# Reading a charged surface: an antibody against Hsp20

The surface covered here is a patch of neighbouring strands, edged by a helix and several loops. It is crowded with charge: acidic and basic side chains sit close together, with a few greasy ones between them. It belongs to Hsp20 from Natrialbaceae, a member of the small heat shock proteins, which help keep other proteins from clumping. The sequence shown may be one domain of the protein.

Target sequence: MSPRTLVDSVGRFLYRQIGRANGRTQNHRSLPVDILEDETSYLVVFDAPGAEPDDVEVRYLEGNVKIRIERFRQFRDRFDMRFPGRGMELGGEAELPADAIVDPDSGTATLTETGTLSVEIPKDTSVPDGGDREDELAAGESKFESEPEPEPKSEPDPELESADEPAAEADTADASVGD

The binder is an antibody Fv, with a heavy and a light variable domain.

Starting antibody: VH: QVQLPESGPRLVKPSETLSLTCSVSGESITNSDYYWTWIRQHPGKGLEWIGNINNKGRTYYSPSLKTRLTISIDTSKNQFYLRLNSATAADTAVYYCARAHWPWELVPYYYFYLDVWGQGTTVTVSS VL: DIVMTQSPLSLPVTPGEPASISCRSSQSLQLNDDNNGLDWYLQKPGQSPQLLIYLGSDRASGVPDRFSGSGSGTYFTLKISRVEAEDVGVYYCMQSDEYPATFGQGTKVEIK

Predicted starting complex, target first:
Amino acid sequence: MSPRTLVDSVGRFLYRQIGRANGRTQNHRSLPVDILEDETSYLVVFDAPGAEPDDVEVRYLEGNVKIRIERFRQFRDRFDMRFPGRGMELGGEAELPADAIVDPDSGTATLTETGTLSVEIPKDTSVPDGGDREDELAAGESKFESEPEPEPKSEPDPELESADEPAAEADTADASVGD
Amino acid sequence: QVQLPESGPRLVKPSETLSLTCSVSGESITNSDYYWTWIRQHPGKGLEWIGNINNKGRTYYSPSLKTRLTISIDTSKNQFYLRLNSATAADTAVYYCARAHWPWELVPYYYFYLDVWGQGTTVTVSS
Amino acid sequence: DIVMTQSPLSLPVTPGEPASISCRSSQSLQLNDDNNGLDWYLQKPGQSPQLLIYLGSDRASGVPDRFSGSGSGTYFTLKISRVEAEDVGVYYCMQSDEYPATFGQGTKVEIK
């Protein structure tokens, strides 16, 4: 192996590792969120980039709306992965105002084609007796609304991508190299 | 009470596929709070994480094994599986299945811990 | 990969005395101000591993309060305030903050 070939191989390895670090940073940050309110509800709007309806889970826990997104990389057979810089396991949280009294069981979630997740949680007009409600919003996926007919998603070969990413991916080489 | 018995052949010949089953009892494998995990331990050595699978079939594989490794889930049988192709003597180990938990309280911080373990099954790869 | 390094690798103990095991990670495991993504497992002789400590310091269900976890960032300690004979086995630290999940080499605790 020539000295130039060895240097190039080390450079590719380091570049790839920096990409993995960038993805981890994204995985450990809350997705950006807006909290809106009208007379009957709170509306919580998260960025949800690259998410499909089956990738998303929503919960209400101790005054917080929480989301998980487990997205995956689309297979791209012409290309080699060089810099896996996108996080595949994303999360978000939004604390409702301290005086919020809500009915999380009636909450709904809608994922748009533009990659936003809207969670509407109705206010509770009865005075609660101090119950905890996080378990009840656990069925939020069953109330989940999505844009009509998302396109079929290419599923990455587990052999190609799972080692580096929750989306079974990638190594950079997987999309182009085949296995 | 949640239990995770492992099963499968205890002797595998070199070049053949090592195949194991973890049968989950006491809860549904579709519970989205959990990942389902394979761990192994070589004779006289420490623990090695092999991979995880979530309730929707998304897999996470150890880089050292990923080219030979398949983890899969069958929700109708409440089971998940390990397949390791092209077995060698270096794959001789005790194999454990385990339940991994990422608590919702920690969202958005990614992290899990292994709160339930199977009893382990010894697999020997030898001619 | 995050490298997890335990010390000591072998720890002979006398029952009734304290014991301490350290774990160092090649990268910070801090998640937030209160939590670190570091776990401790015990494998008693002839048994499968069991969870002792998660999030750096939280005891798993059924774990006696003589076990405590502390530390942050890259350096963590598991302490046993008064060792009992049943505490023998191999102790492992583990991280899962960063793919792939990795274990320390193990610390074998045995009676002198």

Residues are numbered sequentially along each chain, not by an antibody scheme. Every structure and outcome below is computed; nothing has been measured at the bench.

In the starting model, the heavy chain does most of the work. Its CDR-H3 lies along target Arg59, Lys66 and Arg68, while CDR-H1 and CDR-H2 reach target Glu57, Glu70 and Glu89. The light chain meets target Arg24 on the helix. Each mutant is compared with the template, the best design so far, and replaces it only if its predicted affinity is higher.

## Heavy CDR-H2 and its neighbouring loops

What happens when heavy Tyr61, at the edge of CDR-H2, becomes arginine (Y61R)? Predicted affinity stays about level, and the template is kept. Tyr61 rests against target Pro158. Arg61 instead hydrogen-bonds to the backbone of target Pro158 and Glu159 and to Ser162. The polar contacts probably just make up for the lost aromatic one.

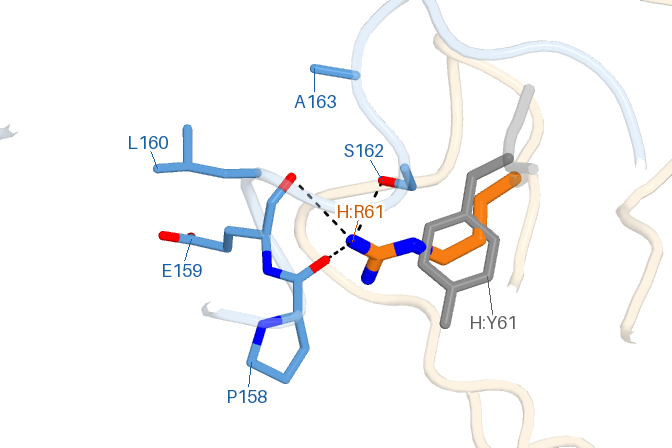
Heavy Y61R near target Pro158, Glu159 and Ser162, with the old side chain gray, the new one orange and target residues blue. Throughout, dashed lines are the polar contacts of just the one model drawn; some don't hold up in repeat predictions, and the text doesn't count them.

How does the template respond to heavy E105V + light Y99F, one mutation in CDR-H3 and one in CDR-L3? Predicted affinity decreases, so the template stands. Heavy Glu105 packs against target Leu61, and its backbone hydrogen-bonds to target Lys66; light Tyr99 only grazes target Ser162 and Glu165. The mutant has no reliably modelled pose, so its new contacts are unknown and the blame cannot be divided.

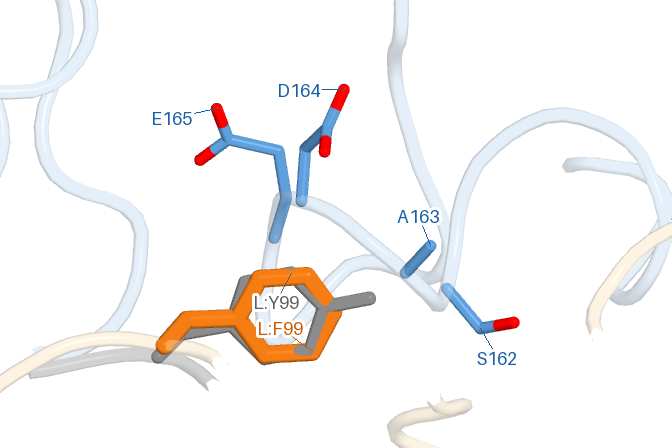
Light Y99F laid onto the earlier design's pose, near target Ser162 and Glu165.

Can CDR-H2 take two greasier side chains, R58L + Y60F? Predicted affinity falls, and the template remains. Arg58 hydrogen-bonds to the backbone of target Glu70 and packs on Phe72, while Tyr60 lies against target Glu89. The mutant's pose is too uncertain to read. Losing polar groups beside acidic residues may hurt, but the pair does not show which loss matters.

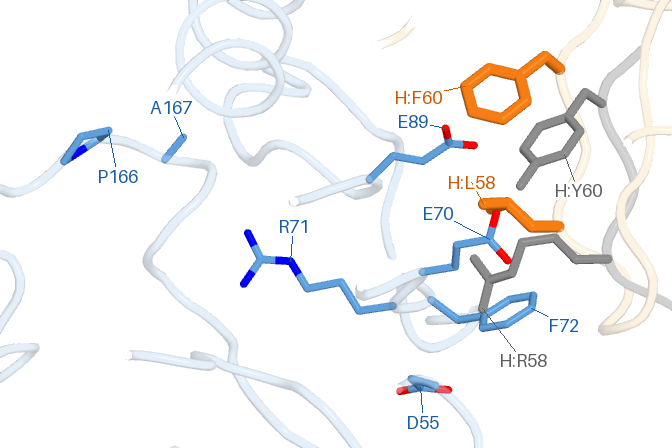
Heavy R58L + Y60F near target Glu70, Phe72 and Glu89.

What if heavy D33E in CDR-H1 is joined by R58I in CDR-H2? This mutant also loses predicted affinity, and the template is unchanged. Asp33 forms a salt bridge with target Arg59, and Arg58 makes the contacts just described. Glutamate keeps the charge of aspartate, whereas isoleucine discards that of arginine, so the second mutation is the likelier culprit. That remains a guess, since the new pose cannot be trusted.

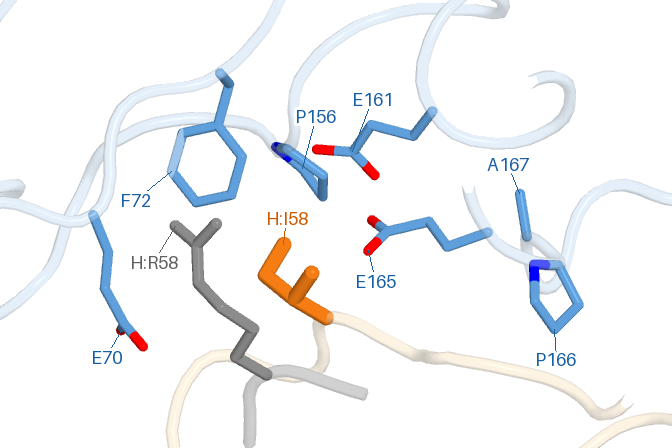
Heavy R58I near target Glu70 and Phe72.

Heavy Asn54 hydrogen-bonds to target Glu70; what does N54D do? Predicted affinity decreases, and the template stays. No dependable pose shows where Asp54 goes. The simplest inference is charge: aspartate places a negative group near an already negative glutamate.

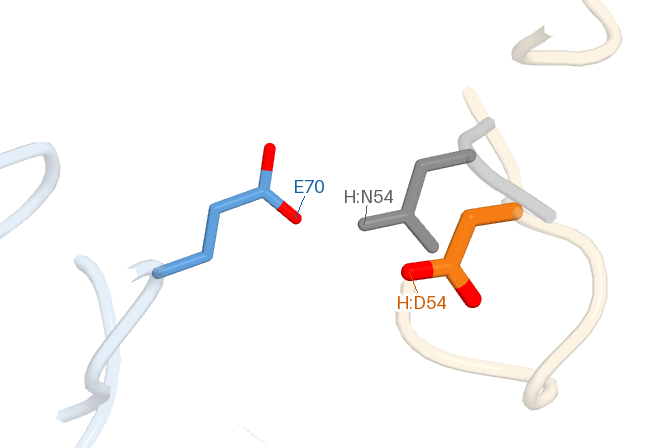
Heavy N54D near target Glu70.

## Heavy CDR-H3 at the Glu89 edge

Heavy Tyr110 packs on target Glu89. Is glutamine a better or worse neighbour there (Y110Q)? Predicted affinity increases, and this mutant becomes the template. Gln110 still packs on Glu89, though the modelled pose shifts. A polar side chain may suit this charged edge better than a bulky aromatic one, but the contacts themselves barely explain the gain.

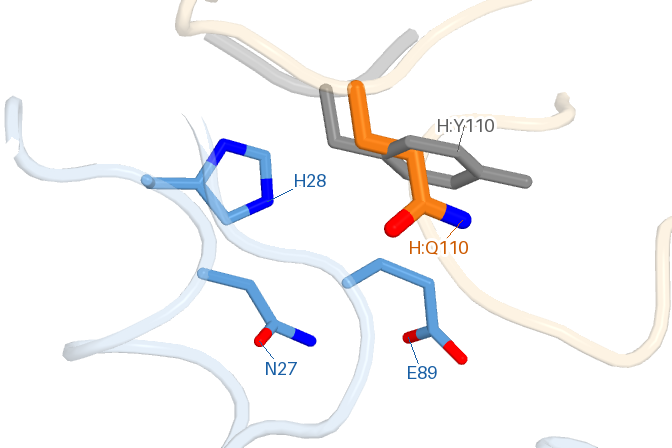
Heavy Y110Q near target Asn27, His28 and Glu89.

## Heavy CDR-H1 and CDR-H2 across the strands

Heavy Asn55 has no steady contact with the target; does a longer amide, N55Q, help? Predicted affinity is essentially unchanged, and the template holds. Gln55 reaches target Glu57 with a hydrogen bond, but heavy Ser32 loses its own bond to that same residue. One contact seems to be traded for another.

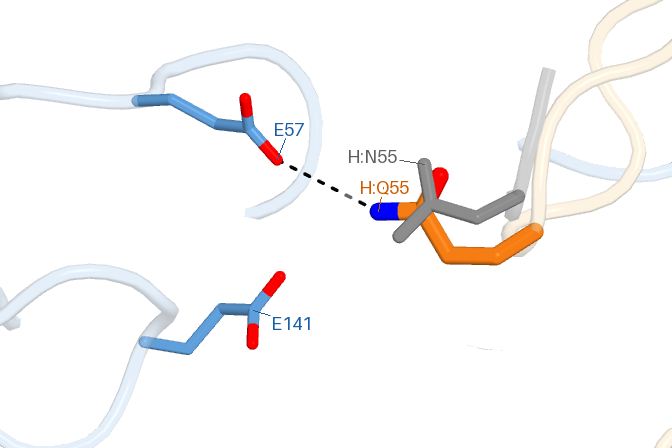
Heavy N55Q near target Glu57.

What do two basic side chains do in place of tyrosines, Y35K in CDR-H1 + Y60R in CDR-H2? Predicted affinity rises, and the double mutant is the new template. Both tyrosines hydrogen-bond to target Glu70. Lys35 now forms a salt bridge with Glu70, while Arg60 forms one with target Glu89, packs on Phe72 and hydrogen-bonds to the backbone of Arg71 and Met88. Positive charge fits this acidic patch, though the pair leaves the credit shared.

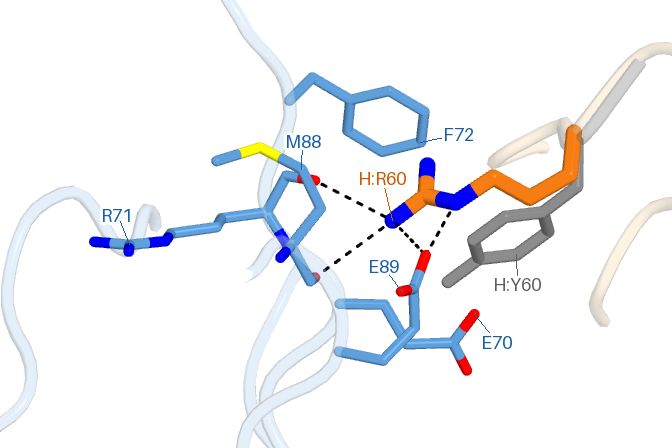
Heavy Y60R in the new pose, with the old binder laid over it, near target Glu70, Phe72 and Glu89.

Does the template notice heavy Y34F in CDR-H1 + light D97L in CDR-L3? Hardly: predicted affinity stays much the same, and the template is retained. Heavy residue 34 has no steady contact before or after. Light Asp97 gives up a salt bridge with target Arg24, and Leu97 packs on target His28 instead. Light Glu98 also gains a salt bridge with target Arg20, which may offset the lost charge pair.

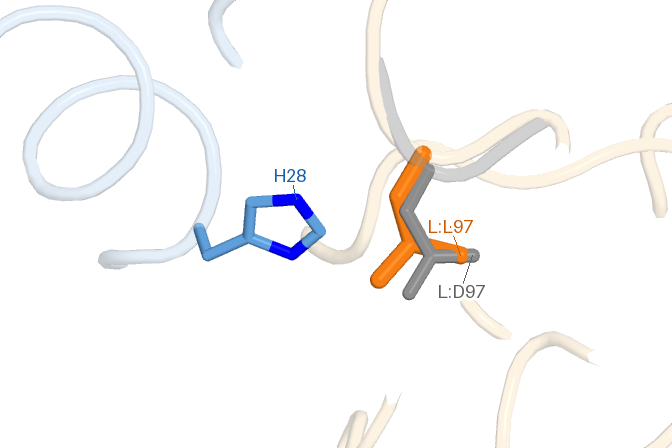
Light D97L in the new pose, with the old binder laid over it, near target His28.

What if heavy position 60 goes back to tyrosine while CDR-H3 changes too, R60Y + H101N? There is no clear shift in predicted affinity, so the template stays. Tyr60 gives up the salt bridge with target Glu89 but packs on it, and both packs on and hydrogen-bonds to Glu70. Heavy residue 101 touches nothing steadily in either version. Tyrosine can apparently replace much of what arginine offers here.

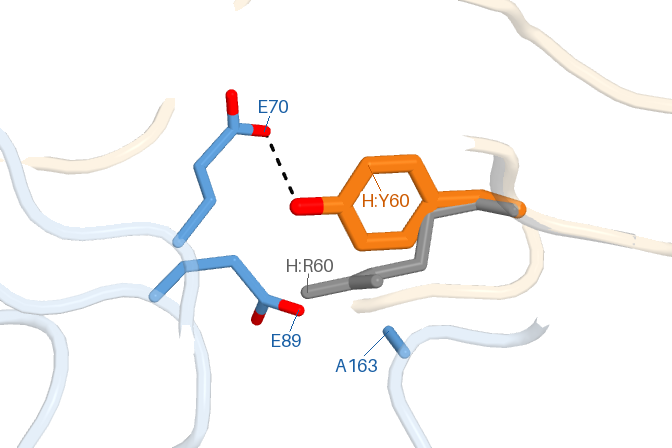
Heavy R60Y in the new pose, with the old binder laid over it, near target Glu70 and Glu89.

And if position 60 becomes methionine, alongside a CDR-H1 change, Y34N + R60M? Predicted affinity falls, and the template is not replaced. Met60 keeps no steady contact, losing the salt bridge with target Glu89 and the packing on Phe72. Heavy Lys35 picks up a salt bridge with Glu89, evidently not enough to compensate. An uncharged, non-polar side chain looks poorly matched to Glu89, though Y34N may contribute.

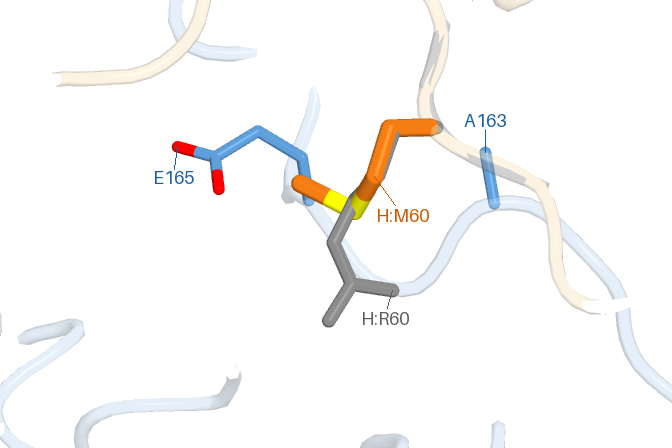
Heavy R60M in the new pose, with the old binder laid over it, near target Ala163 and Glu165.

## Heavy CDR-H1 and CDR-H3 over Arg59 to Arg68

How much does the template tolerate in D33P + R99Q, in heavy CDR-H1 and CDR-H3? Very little: predicted affinity drops sharply, and the template stays. Asp33 forms a salt bridge with target Arg59, which proline cannot make; Arg99 has no steady target contact. Proline also restricts the backbone, a plausible second problem. With no trustworthy pose, the two mutations cannot be separated.

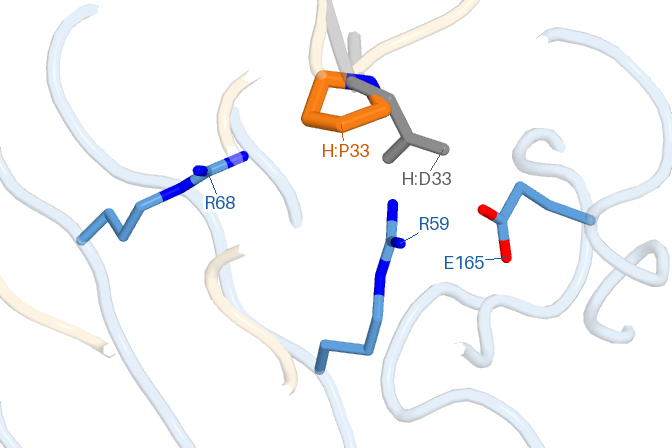
Heavy D33P laid onto the earlier design's pose, near target Arg59 and Arg68.

Heavy Trp104 lies across target Glu57, Val58, Arg59, Lys66, Ile67 and Arg68, and its backbone hydrogen-bonds to Lys66. What does W104E do? Predicted affinity falls by a wide margin, and the template is kept. The mutant's pose is unreliable, but this is a single mutation, so the loss belongs to it. Glutamate could attract the basic residues, yet it lacks the broad aromatic surface that covers the whole strip.

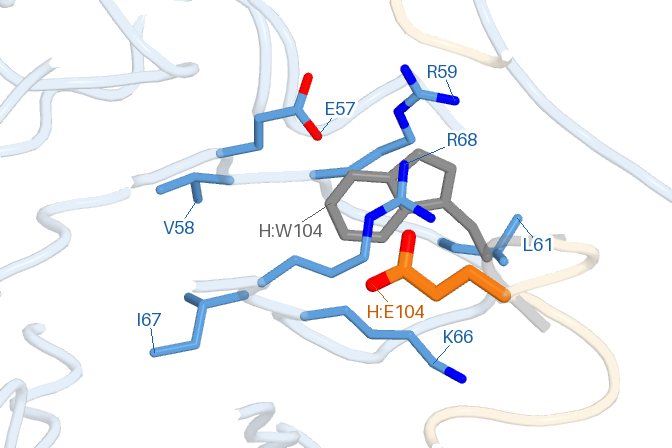
Heavy W104E laid onto the earlier design's pose, near target Arg59, Lys66, Ile67 and Arg68.

## Light CDR-L1 beside the helix

What comes of Q30V + L31S, two neighbouring mutations in light CDR-L1? Predicted affinity increases, and the pair enters the template. Gln30 has no steady contact, whereas Val30 packs on target His28; Leu31 only brushes that histidine, and Ser31 leaves it alone. The non-polar contact seems to move to a better-placed residue. Contacts in the heavy chain also rearrange, so the gain may not be purely local.

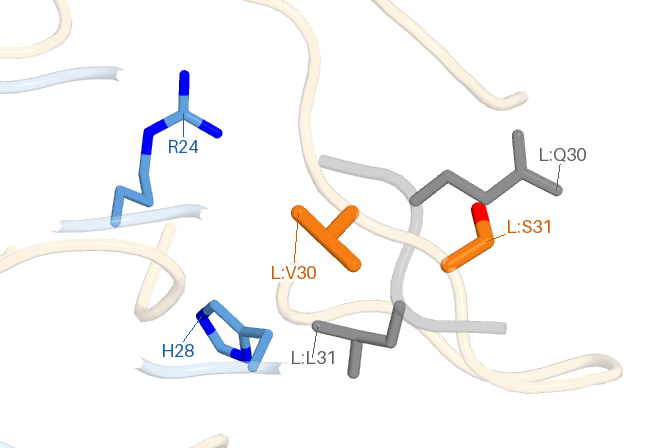
Light Q30V + L31S in the new pose, with the old binder laid over it, near target Arg24 and His28.

## Heavy CDR-H2 and CDR-H1 around Glu89, Glu57 and Asp54

With the light chain changed, does R60Y on its own now matter? Predicted affinity again stays about level, and arginine remains in the template. Tyr60 loses the salt bridge with target Glu89 and the contacts with Phe72, but hydrogen-bonds to Glu70 and Glu89. As before, tyrosine's polar and aromatic character appears to be a fair substitute.

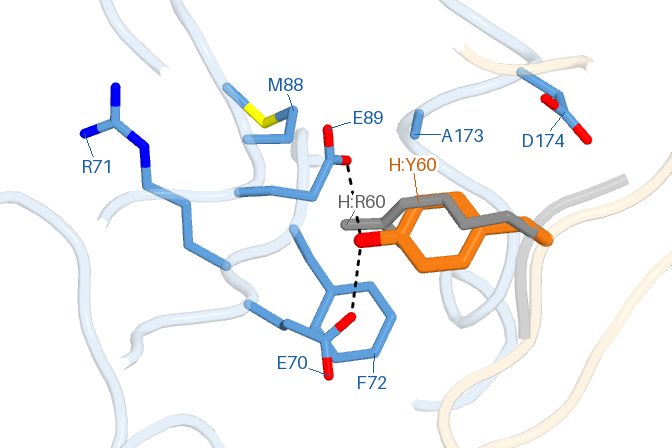
Heavy R60Y near target Glu70, Phe72 and Glu89.

What happens when D33N in CDR-H1 accompanies N55Q in CDR-H2? Predicted affinity rises, and this mutant becomes the template. Asp33 has no steady contact in the current pose, and Asn33 merely skims target Arg59. Gln55 hydrogen-bonds to target Glu57, which Asn55 scarcely reaches. That bond is the clearest local change, yet N55Q alone is neutral in an earlier template, so the credit stays with the pair.

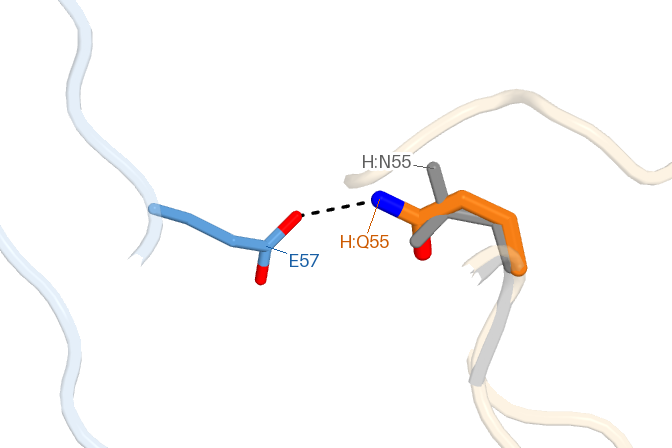
Heavy N55Q in the new pose, with the old binder laid over it, near target Glu57.

Finally, can the charge at heavy position 56 be reversed, K56E? Predicted affinity barely moves, and the template keeps lysine. Lys56 packs on target Asp54 and Glu57 and hydrogen-bonds to the backbone of Val56. Glu56 sits near the like-charged Glu57 but forms a salt bridge with target Lys143. Repulsion and attraction may roughly cancel.

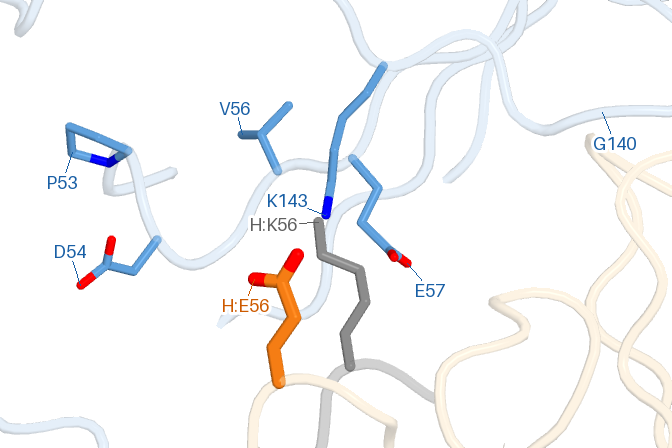
Heavy K56E near target Asp54, Val56, Glu57 and Lys143.

The best design overall is therefore the D33N + N55Q mutant, which also carries heavy Y110Q, Y35K and Y60R and light Q30V and L31S. Its predicted affinity is far higher than that of the starting antibody, and its modelled interface is confident.

Final antibody: VH: QVQLPESGPRLVKPSETLSLTCSVSGESITNSNYKWTWIRQHPGKGLEWIGNINQKGRTRYSPSLKTRLTISIDTSKNQFYLRLNSATAADTAVYYCARAHWPWELVPYQYFYLDVWGQGTTVTVSS VL: DIVMTQSPLSLPVTPGEPASISCRSSQSLVSNDDNNGLDWYLQKPGQSPQLLIYLGSDRASGVPDRFSGSGSGTYFTLKISRVEAEDVGVYYCMQSDEYPATFGQGTKVEIK

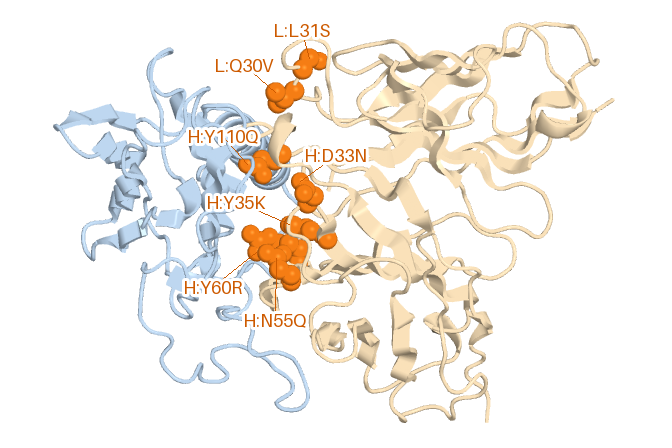
The whole final complex, with the target pale blue, the binder pale orange and the side chains that differ from the start shown as orange spheres.

## What this surface wants from a binder

The predictions favor a large aromatic side chain at heavy 104, spread over the strip from target Glu57 to Arg68. Swapping it for a small acidic one is the clearest thing to avoid.

Around target Glu70 and Glu89, they favor basic or neutral polar groups. Lysine at heavy 35 arrives in a winning pair, neutral asparagine at heavy 54 outdoes aspartate, and glutamine at heavy 110 outdoes tyrosine. At heavy 60, arginine and tyrosine look interchangeable, while phenylalanine and methionine appear only in losing pairs. Arginine at heavy 58 is worth keeping, since both greasy replacements belong to losing pairs, though neither is tested alone.

Heavy 33 is less settled: asparagine belongs to a winning pair, glutamate and proline to losing ones. Glutamine at heavy 55 can reach target Glu57, but its benefit appears only alongside D33N. Heavy 56 and 61 tolerate large changes in character.

On the light chain, acidic Asp97 and Glu98 suit target Arg20 and Arg24, although losing the acid at 97 is tolerated in the one pair that tests it. A small non-polar residue at light 30 can rest on target His28, with serine beside it; that pair, too, is tested only together.